User: What surface of the target does this nanobody cover? The target is a DUF4256 domain-containing protein from Facklamia hominis.

Target sequence: MKVLAGETWPFAGLILLDCYQKAPKERESLCYDQTARLGRKKFPPVSSVLEELAHLGSDLLTPDQYLAIQALLPLDEKGSSWLLTPPAIRELGGALFGDYRYQTSFIYHNGTESYYKERGFRTYLLLTDWPKP

Starting nanobody: QVQLQESGGGLVQAGGSLRLTCALSERISSNYILGWFRQPPGKEREFVASLLVRYGIPHYTDSVKGRFTISRDNAENTLYLQMNSLKTEDTAVYYCAAFVRGDDDDDDDYDYWGQGTQVTVSS

Predicted starting complex, target first:
């Protein structure tokens, strides 16, 4: 976990970010949400990203937040992370994820039911009440 | 397997316009992200623009915003980069690319690249 802030910053303040290099086993191989998980015929995951997020009490990064962090600290140089997906895309059955390749941050999509062993998710906590130095 | 071929490069004076074309050997899948990269002389390859095919959402590097437009033709398996208000610093070899990410442990990621086309902007 790392505390981050930036000059142009799509958060309300300082954040504590989940900066793992390799996703913990509990965070990988999950599809996006419960509806997608329950709709799979073969090999449904035991959980989903949004179900795990509810248990953790944390927030999922939006694409804009993810890109802002990548300018400070490249994440997902070998894997990828599910991102908070706009409702308009989710209603069409899609979900967003990001990675870092070719010295560039990318936003991709897949079906909400998809999952991948090297795809996790990252959470943050807003630290607006944290004492300043 | 997707093959990509760029065309439309050449010599152009500063302030001019040029349209790059990328022909793809297969129909573009809605799950692709398509992109343009460039390699300036003596520098590493850098990102220019991308297009999330299914949703039609473009993204641009800051130095080309407002001057370059990524698009595609639904019928022709073709990606375009319209380059306006060209500057000498836009001189580079331009590459088109297509990116596909796997959707489970058995599916591989694929990155497909063209051979590149030279764009030279003279003062």
């Amino acid at each position: 976990m790392k505390v981050l802030a930036g000059e142009t910053w799509p958060f309300a303040g300082l954040i504590l970010l989940d900066c793992y290099q390799k996703a913990p086993k509990e965070r990988e191989s999950l599809c996006y949400d419960q509806t997608a998980r329950l709709g799979r015929k073969k090999f449904p995951p035991v959980s989903s990203v949004l179900e795990e997020l509810a248990h953790l009490g944390s927030d999922l990064l939006t694409p804009d937040q993810y890109l802002a962090i990548q300018a400070l600290l490249p994440l997902d140089e070998k894997g990828s992370s599910w991102l908070l997906t706009p409702p308009a895309i989710r209603e069409l059955g899609g979900a967003l994820f990001g990675d870092y390749r070719y010295q560039t941050s990318f936003i991709y999509h897949n079906g909400t039911e998809s999952y991948y062993k090297e795809r996790g998710f990252r959470t943050y906590l807003l630290l607006t009440d944290w004492p300043k130095p | 397997q997707v093959q990509l071929q760029e065309s439309g490069g050449g010599l152009v004076q500063a302030g001019g316009s040029l349209r790059l074309t990328c022909a793809l050997s297969e129909r573009i899948s809605s799950n692709y992200i398509l992109g343009w990269f460039r390699q300036p002389p003596g520098k590493e390859r850098e990102f220019v623009a991308s297009l999330l095919v299914r949703y039609g959402i473009p993204h641009y590097t800051d130095s080309v915003k407002g001057r370059f437009t990524i698009s595609r033709d639904n019928a022709e398996n073709t990606l375009y980069l319209q380059m306006n208000s060209l500057k000498t610093e836009d001189t580079a070899v331009y590459y088109c690319a297509a990116f596909v990410r796997g959707d489970d442990d058995d599916d591989d990621d694929y990155d497909y690249w063209g051979q590149g086309t030279q764009v030279t902007v003279s003062s």

Reply: It covers a stretch of strands and loops rich in aromatic side chains, including the target's F97, Y102, F106, Y108 and H109, with helical I89 and L92 alongside. Numbering is sequential along each chain, with no antibody scheme. All structures and binding outcomes here are computed estimates, and none has been measured.

User: What happens with S30→G in CDR1 and F99→W in CDR3?

Reply: This mutant is predicted to bind far worse than the start. The binder's S30 makes a backbone hydrogen bond to target H109, and its F99 lies against target Y102, F106 and Y108. Tryptophan may crowd that cluster, but the mutant has no reliable modelled placement, and neither replacement can be singled out.

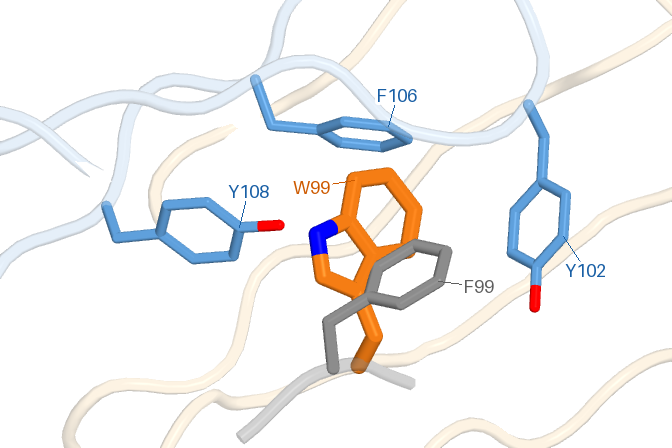
F99→W beside target Y102, F106 and Y108, with the old side chain gray, the new one orange and target residues blue. The close-ups each come from a single predicted structure, whose polar contacts are dashed; the description keeps to bonds found in a majority of the models.

User: And L52→F in CDR2 with R101→N in CDR3?

Reply: The pair is predicted to impair binding severely, leaving the pose uncertain. Binder L52 rests against target Y108 and H109. Binder R101 forms a salt bridge with target D99, touches target F97 and Y108, and hydrogen-bonds to the latter. Asparagine lacks arginine's reach and charge, while phenylalanine needs more room than leucine, so either could be responsible.

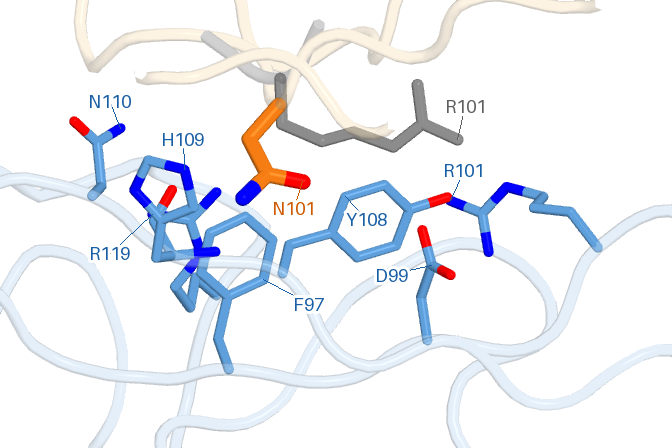
R101→N laid onto the earlier pose, near target F97, D99 and Y108.

User: How about S30→N with L52→D?

Reply: By the model, this mutant is much less likely to bind, and its placement is unresolved. Aspartate would put a charge where leucine meets target Y108 and H109, a plausible cost. Asparagine could in principle keep serine's backbone bond to target H109, but the effects aren't separated.

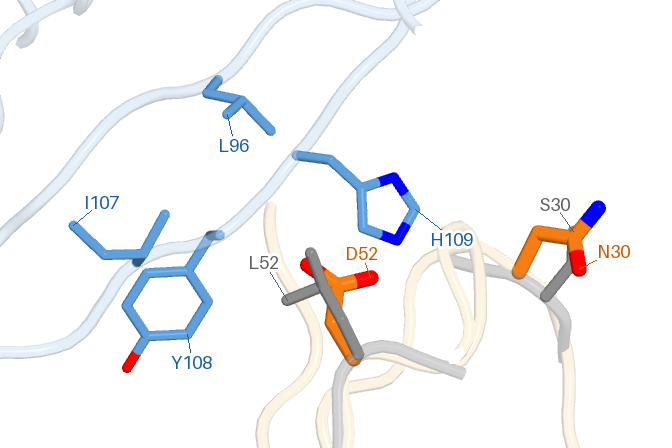
L52→D and S30→N laid onto the earlier pose, near target I107, Y108 and H109.

User: What about I33→T in CDR1 and D104→S in CDR3?

Reply: Predicted binding is far worse, with no dependable pose. Threonine is smaller and more polar than the isoleucine touching target Y108, which might weaken that contact. Binder D104 pairs backbone to backbone with target Y115, so that bond alone doesn't explain why serine would matter.

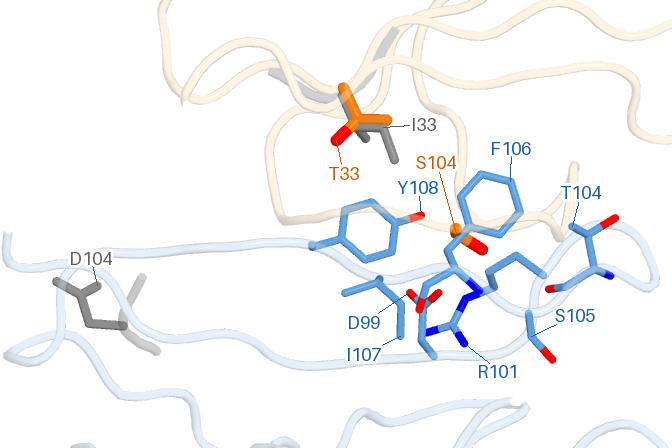
I33→T and D104→S laid onto the earlier pose, with target F106, I107 and Y108 among the residues drawn.

User: What does the binder's R101→H do alone?

Reply: It is predicted to impair binding greatly, and no trustworthy pose emerges. Histidine is shorter and mostly neutral, so it probably can't both bridge to target D99 and lie along target F97 and Y108. Arginine seems to suit this spot even though the target's own positively charged R101 is close by. The starting nanobody remains the working design.

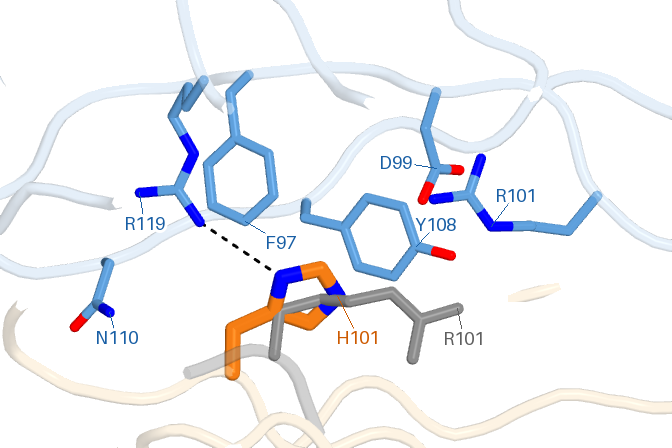
Binder R101→H near target F97, D99, R101 and Y108.

User: And S50→W in CDR2?

Reply: This mutant is predicted to bind far better and becomes the working design. Serine has no consistent target contact, whereas tryptophan settles against target F106 and I107 and hydrogen-bonds to the backbone of target S105. It apparently fills unused space with a large ring that also carries a hydrogen-bond donor.

Nearby contacts shift too. Binder F37 gains target Y102, L52 trades target H109 for I107, and Y55 reaches target L96. Binder F99 leaves target Y108, and D104 loses its bond to target Y115.

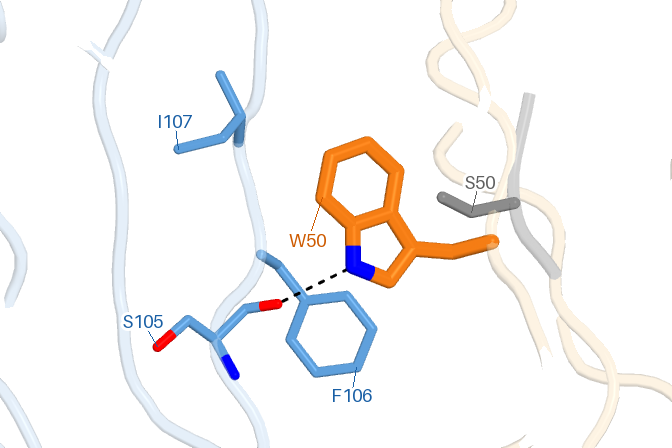
S50→W beside target S105, F106 and I107.

User: With W50 in place, what does S30→D do?

Reply: Predicted binding is about the same, so S30 stays. Serine now only grazes target H109, while aspartate makes a backbone hydrogen bond to it. That bond doesn't use the new side chain and brings no evident benefit.

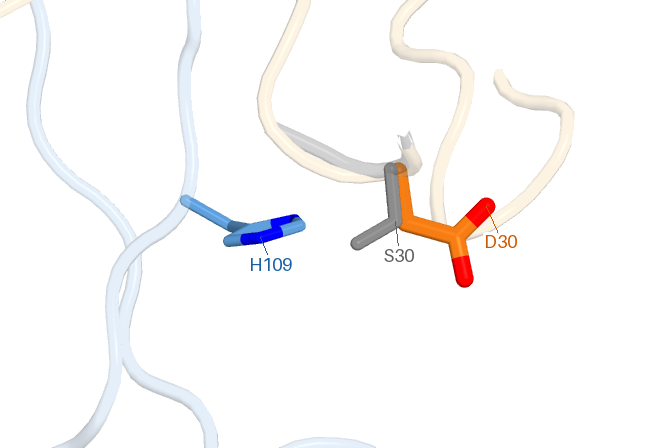
S30→D beside target H109.

User: What about Y55→I in CDR2?

Reply: The mutant is less likely to bind than the working design, by the model. Tyrosine spans target I89, L96 and H109, while isoleucine keeps I89 and H109 but loses L96. The longer aromatic side chain seems to cover this largely hydrophobic patch better. CDR3 gains backbone bonds to target Y115 and K117 but gives up contacts with target N110 and Y116. Y55 is kept.

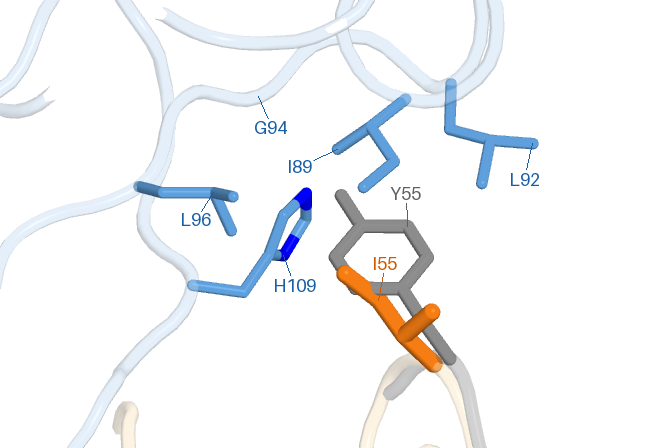
Y55→I among target I89, L92, L96 and H109.

User: And I33→V together with V100→F in CDR3?

Reply: Together they are predicted to improve binding, and both enter the working design. Valine keeps isoleucine's nonpolar contacts with target F106 and Y108. Neither residue at binder position 100 touches the target consistently, yet binder D104 regains its backbone pairing with target Y115, and D107 gains a backbone bond to target K117. CDR3 may be sitting differently, though neither replacement can be credited alone.

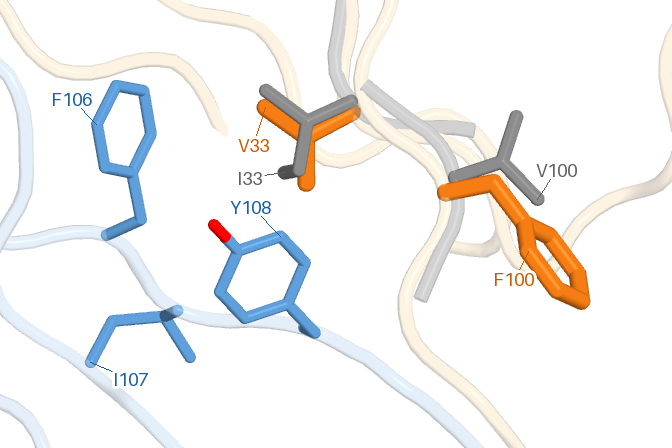
I33→V and V100→F, with target F106, I107 and Y108.

User: How does R54→G in CDR2 fare?

Reply: It is predicted to bind much worse and isn't kept. Arginine lies against target H109, whereas glycine only skims H109 and I89. Binder Y55 also loses a hydrogen bond to target H109, and D105 loses contacts with target S29 and Y115, although binder S30 gains a backbone bond to H109. Removing the side chain probably uncovers the histidine and may loosen CDR2.

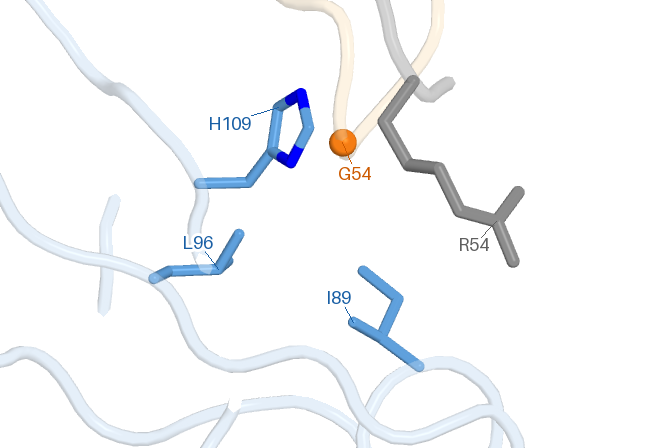
R54→G near target I89, L96 and H109, with the old binder laid onto the new pose.

User: What about H59→N, also in CDR2?

Reply: Predicted binding is essentially unchanged, and H59 stays. Histidine just brushes target L67, and asparagine brushes L67 and S105. Both seem too peripheral to contribute much.

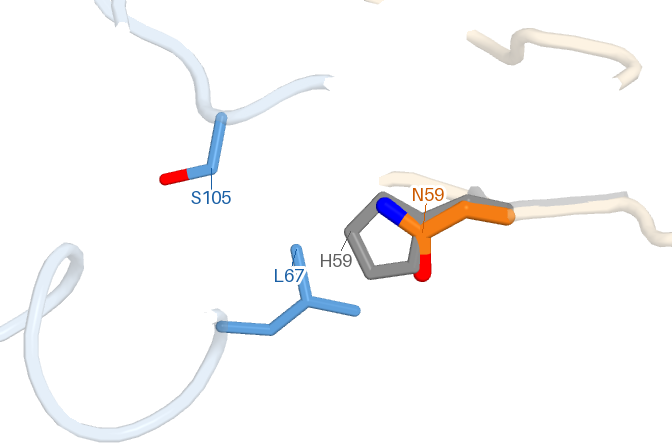
H59→N near target L67 and S105.

User: What happens with W50→V?

Reply: By the model, it is far less likely to bind, so tryptophan stays. Valine still touches target F106 but loses I107 and the bond to the S105 backbone. Binder V33 and L52 also lose target F106 and I107, respectively, and gains elsewhere, such as binder E44 bonding to target Q103, don't compensate. A small hydrophobic side chain appears insufficient here.

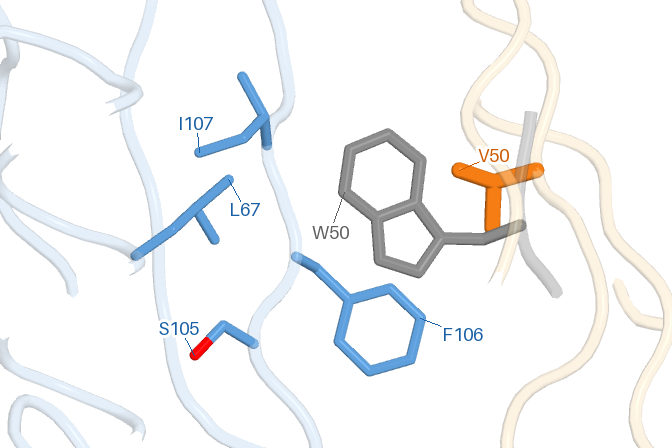
W50→V beside target S105, F106 and I107.

User: And W50→L with D104→Y?

Reply: This combination is predicted to impair binding heavily and is set aside. Like valine, leucine retains only target F106. Tyrosine keeps aspartate's backbone pairing with target Y115 and adds side-chain contact with target F43 and Y115. The valine result makes the loss of tryptophan the likelier cause, leaving tyrosine's own effect unknown.

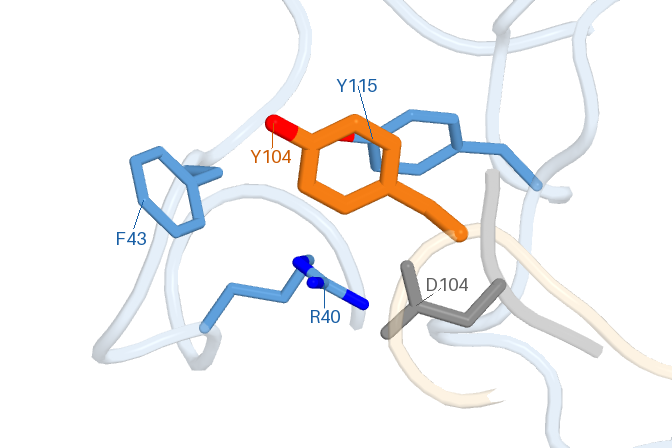
D104→Y near target R40, F43 and Y115.

User: How about Y55→D with D104→E?

Reply: The mutant is predicted to bind far worse, with no convincing pose, and the working design stands. Aspartate would put a short, charged group where tyrosine covers target I89 and L96 and hydrogen-bonds to H109. That fits the setback with isoleucine, but glutamate might also disturb the backbone pairing with target Y115.

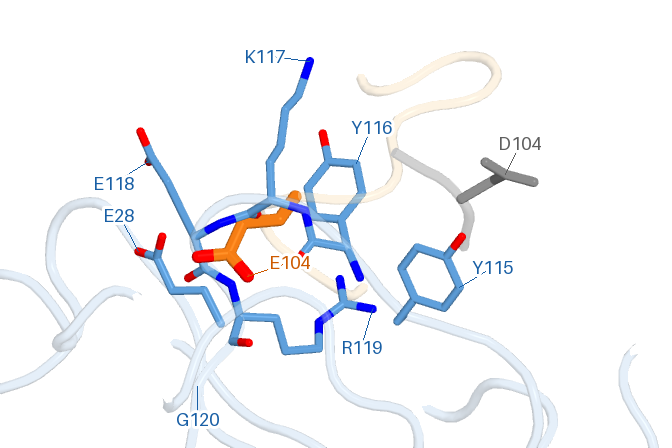
D104→E laid onto the earlier pose, near target Y115, Y116 and K117.

User: What about N31→S in CDR1 with D103→T in CDR3?

Reply: This mutant is more likely to bind, by the model, and becomes the working design. Serine gives up asparagine's hydrogen bond to target N110, and threonine, like aspartate, only lightly touches target N110, Y115 and Y116. Next door, binder D104 gains a salt bridge with target R40, rests against Y115 and adds a bond to its backbone, while binder G102 and D105 lose some contacts. Removing a charge from this acidic loop may help D104 settle, but the replacements aren't tested separately.

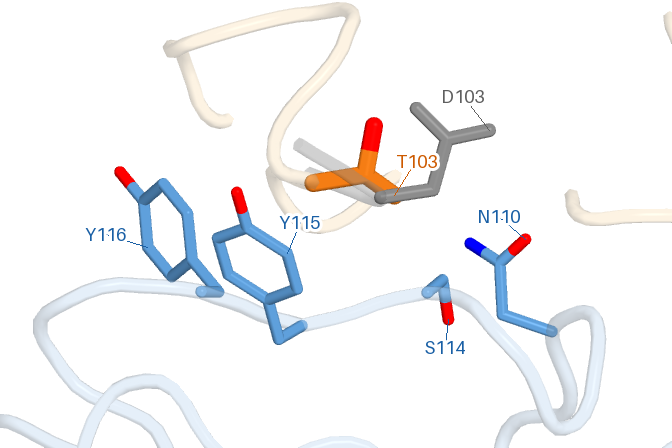
D103→T near target N110, S114, Y115 and Y116.

User: Which design is best overall?

Reply: The one carrying N31→S, I33→V, S50→W, V100→F and D103→T. It is predicted to bind far better than the start, with a confidently modelled interface.

Final sequence: QVQLQESGGGLVQAGGSLRLTCALSERISSSYVLGWFRQPPGKEREFVAWLLVRYGIPHYTDSVKGRFTISRDNAENTLYLQMNSLKTEDTAVYYCAAFFRGTDDDDDDYDYWGQGTQVTVSS

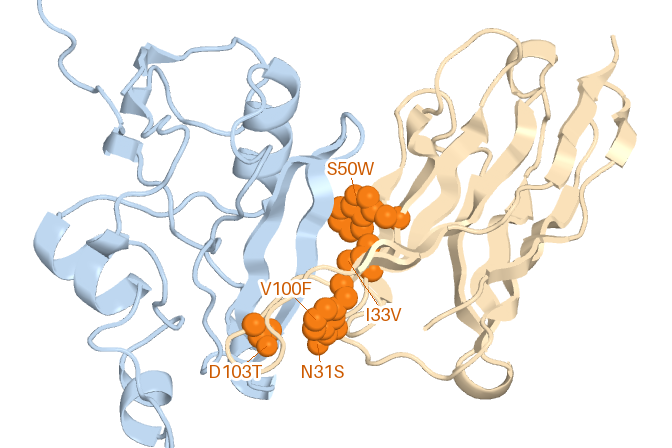
The whole final complex, with the target pale blue, the binder pale orange and side chains that differ from the start as orange spheres.

User: So what does this target want from a binder?

Reply: The predictions favor aromatic and hydrophobic cover for its strands. The clearest case is tryptophan at binder position 50, which meets target F106 and I107 and bonds to the S105 backbone. Around it, binder V33, F37, L52, F99 and W113 cover target Y102, F106, I107 and Y108, though their individual contributions aren't isolated.

They also favor a long, positive side chain at binder position 101 for target D99, arginine at 54 against target H109, and tyrosine at 55 across target I89, L96 and H109. In the final model, binder D104 and D107 pair with target R40 and K117, suggesting that acidic residues suit those spots.

Binder positions 30 and 59 tolerate the single replacements tried. The predictions argue against smaller side chains at 50, 54, 55 or 101 and, less certainly, against a negative charge at 52 or 55.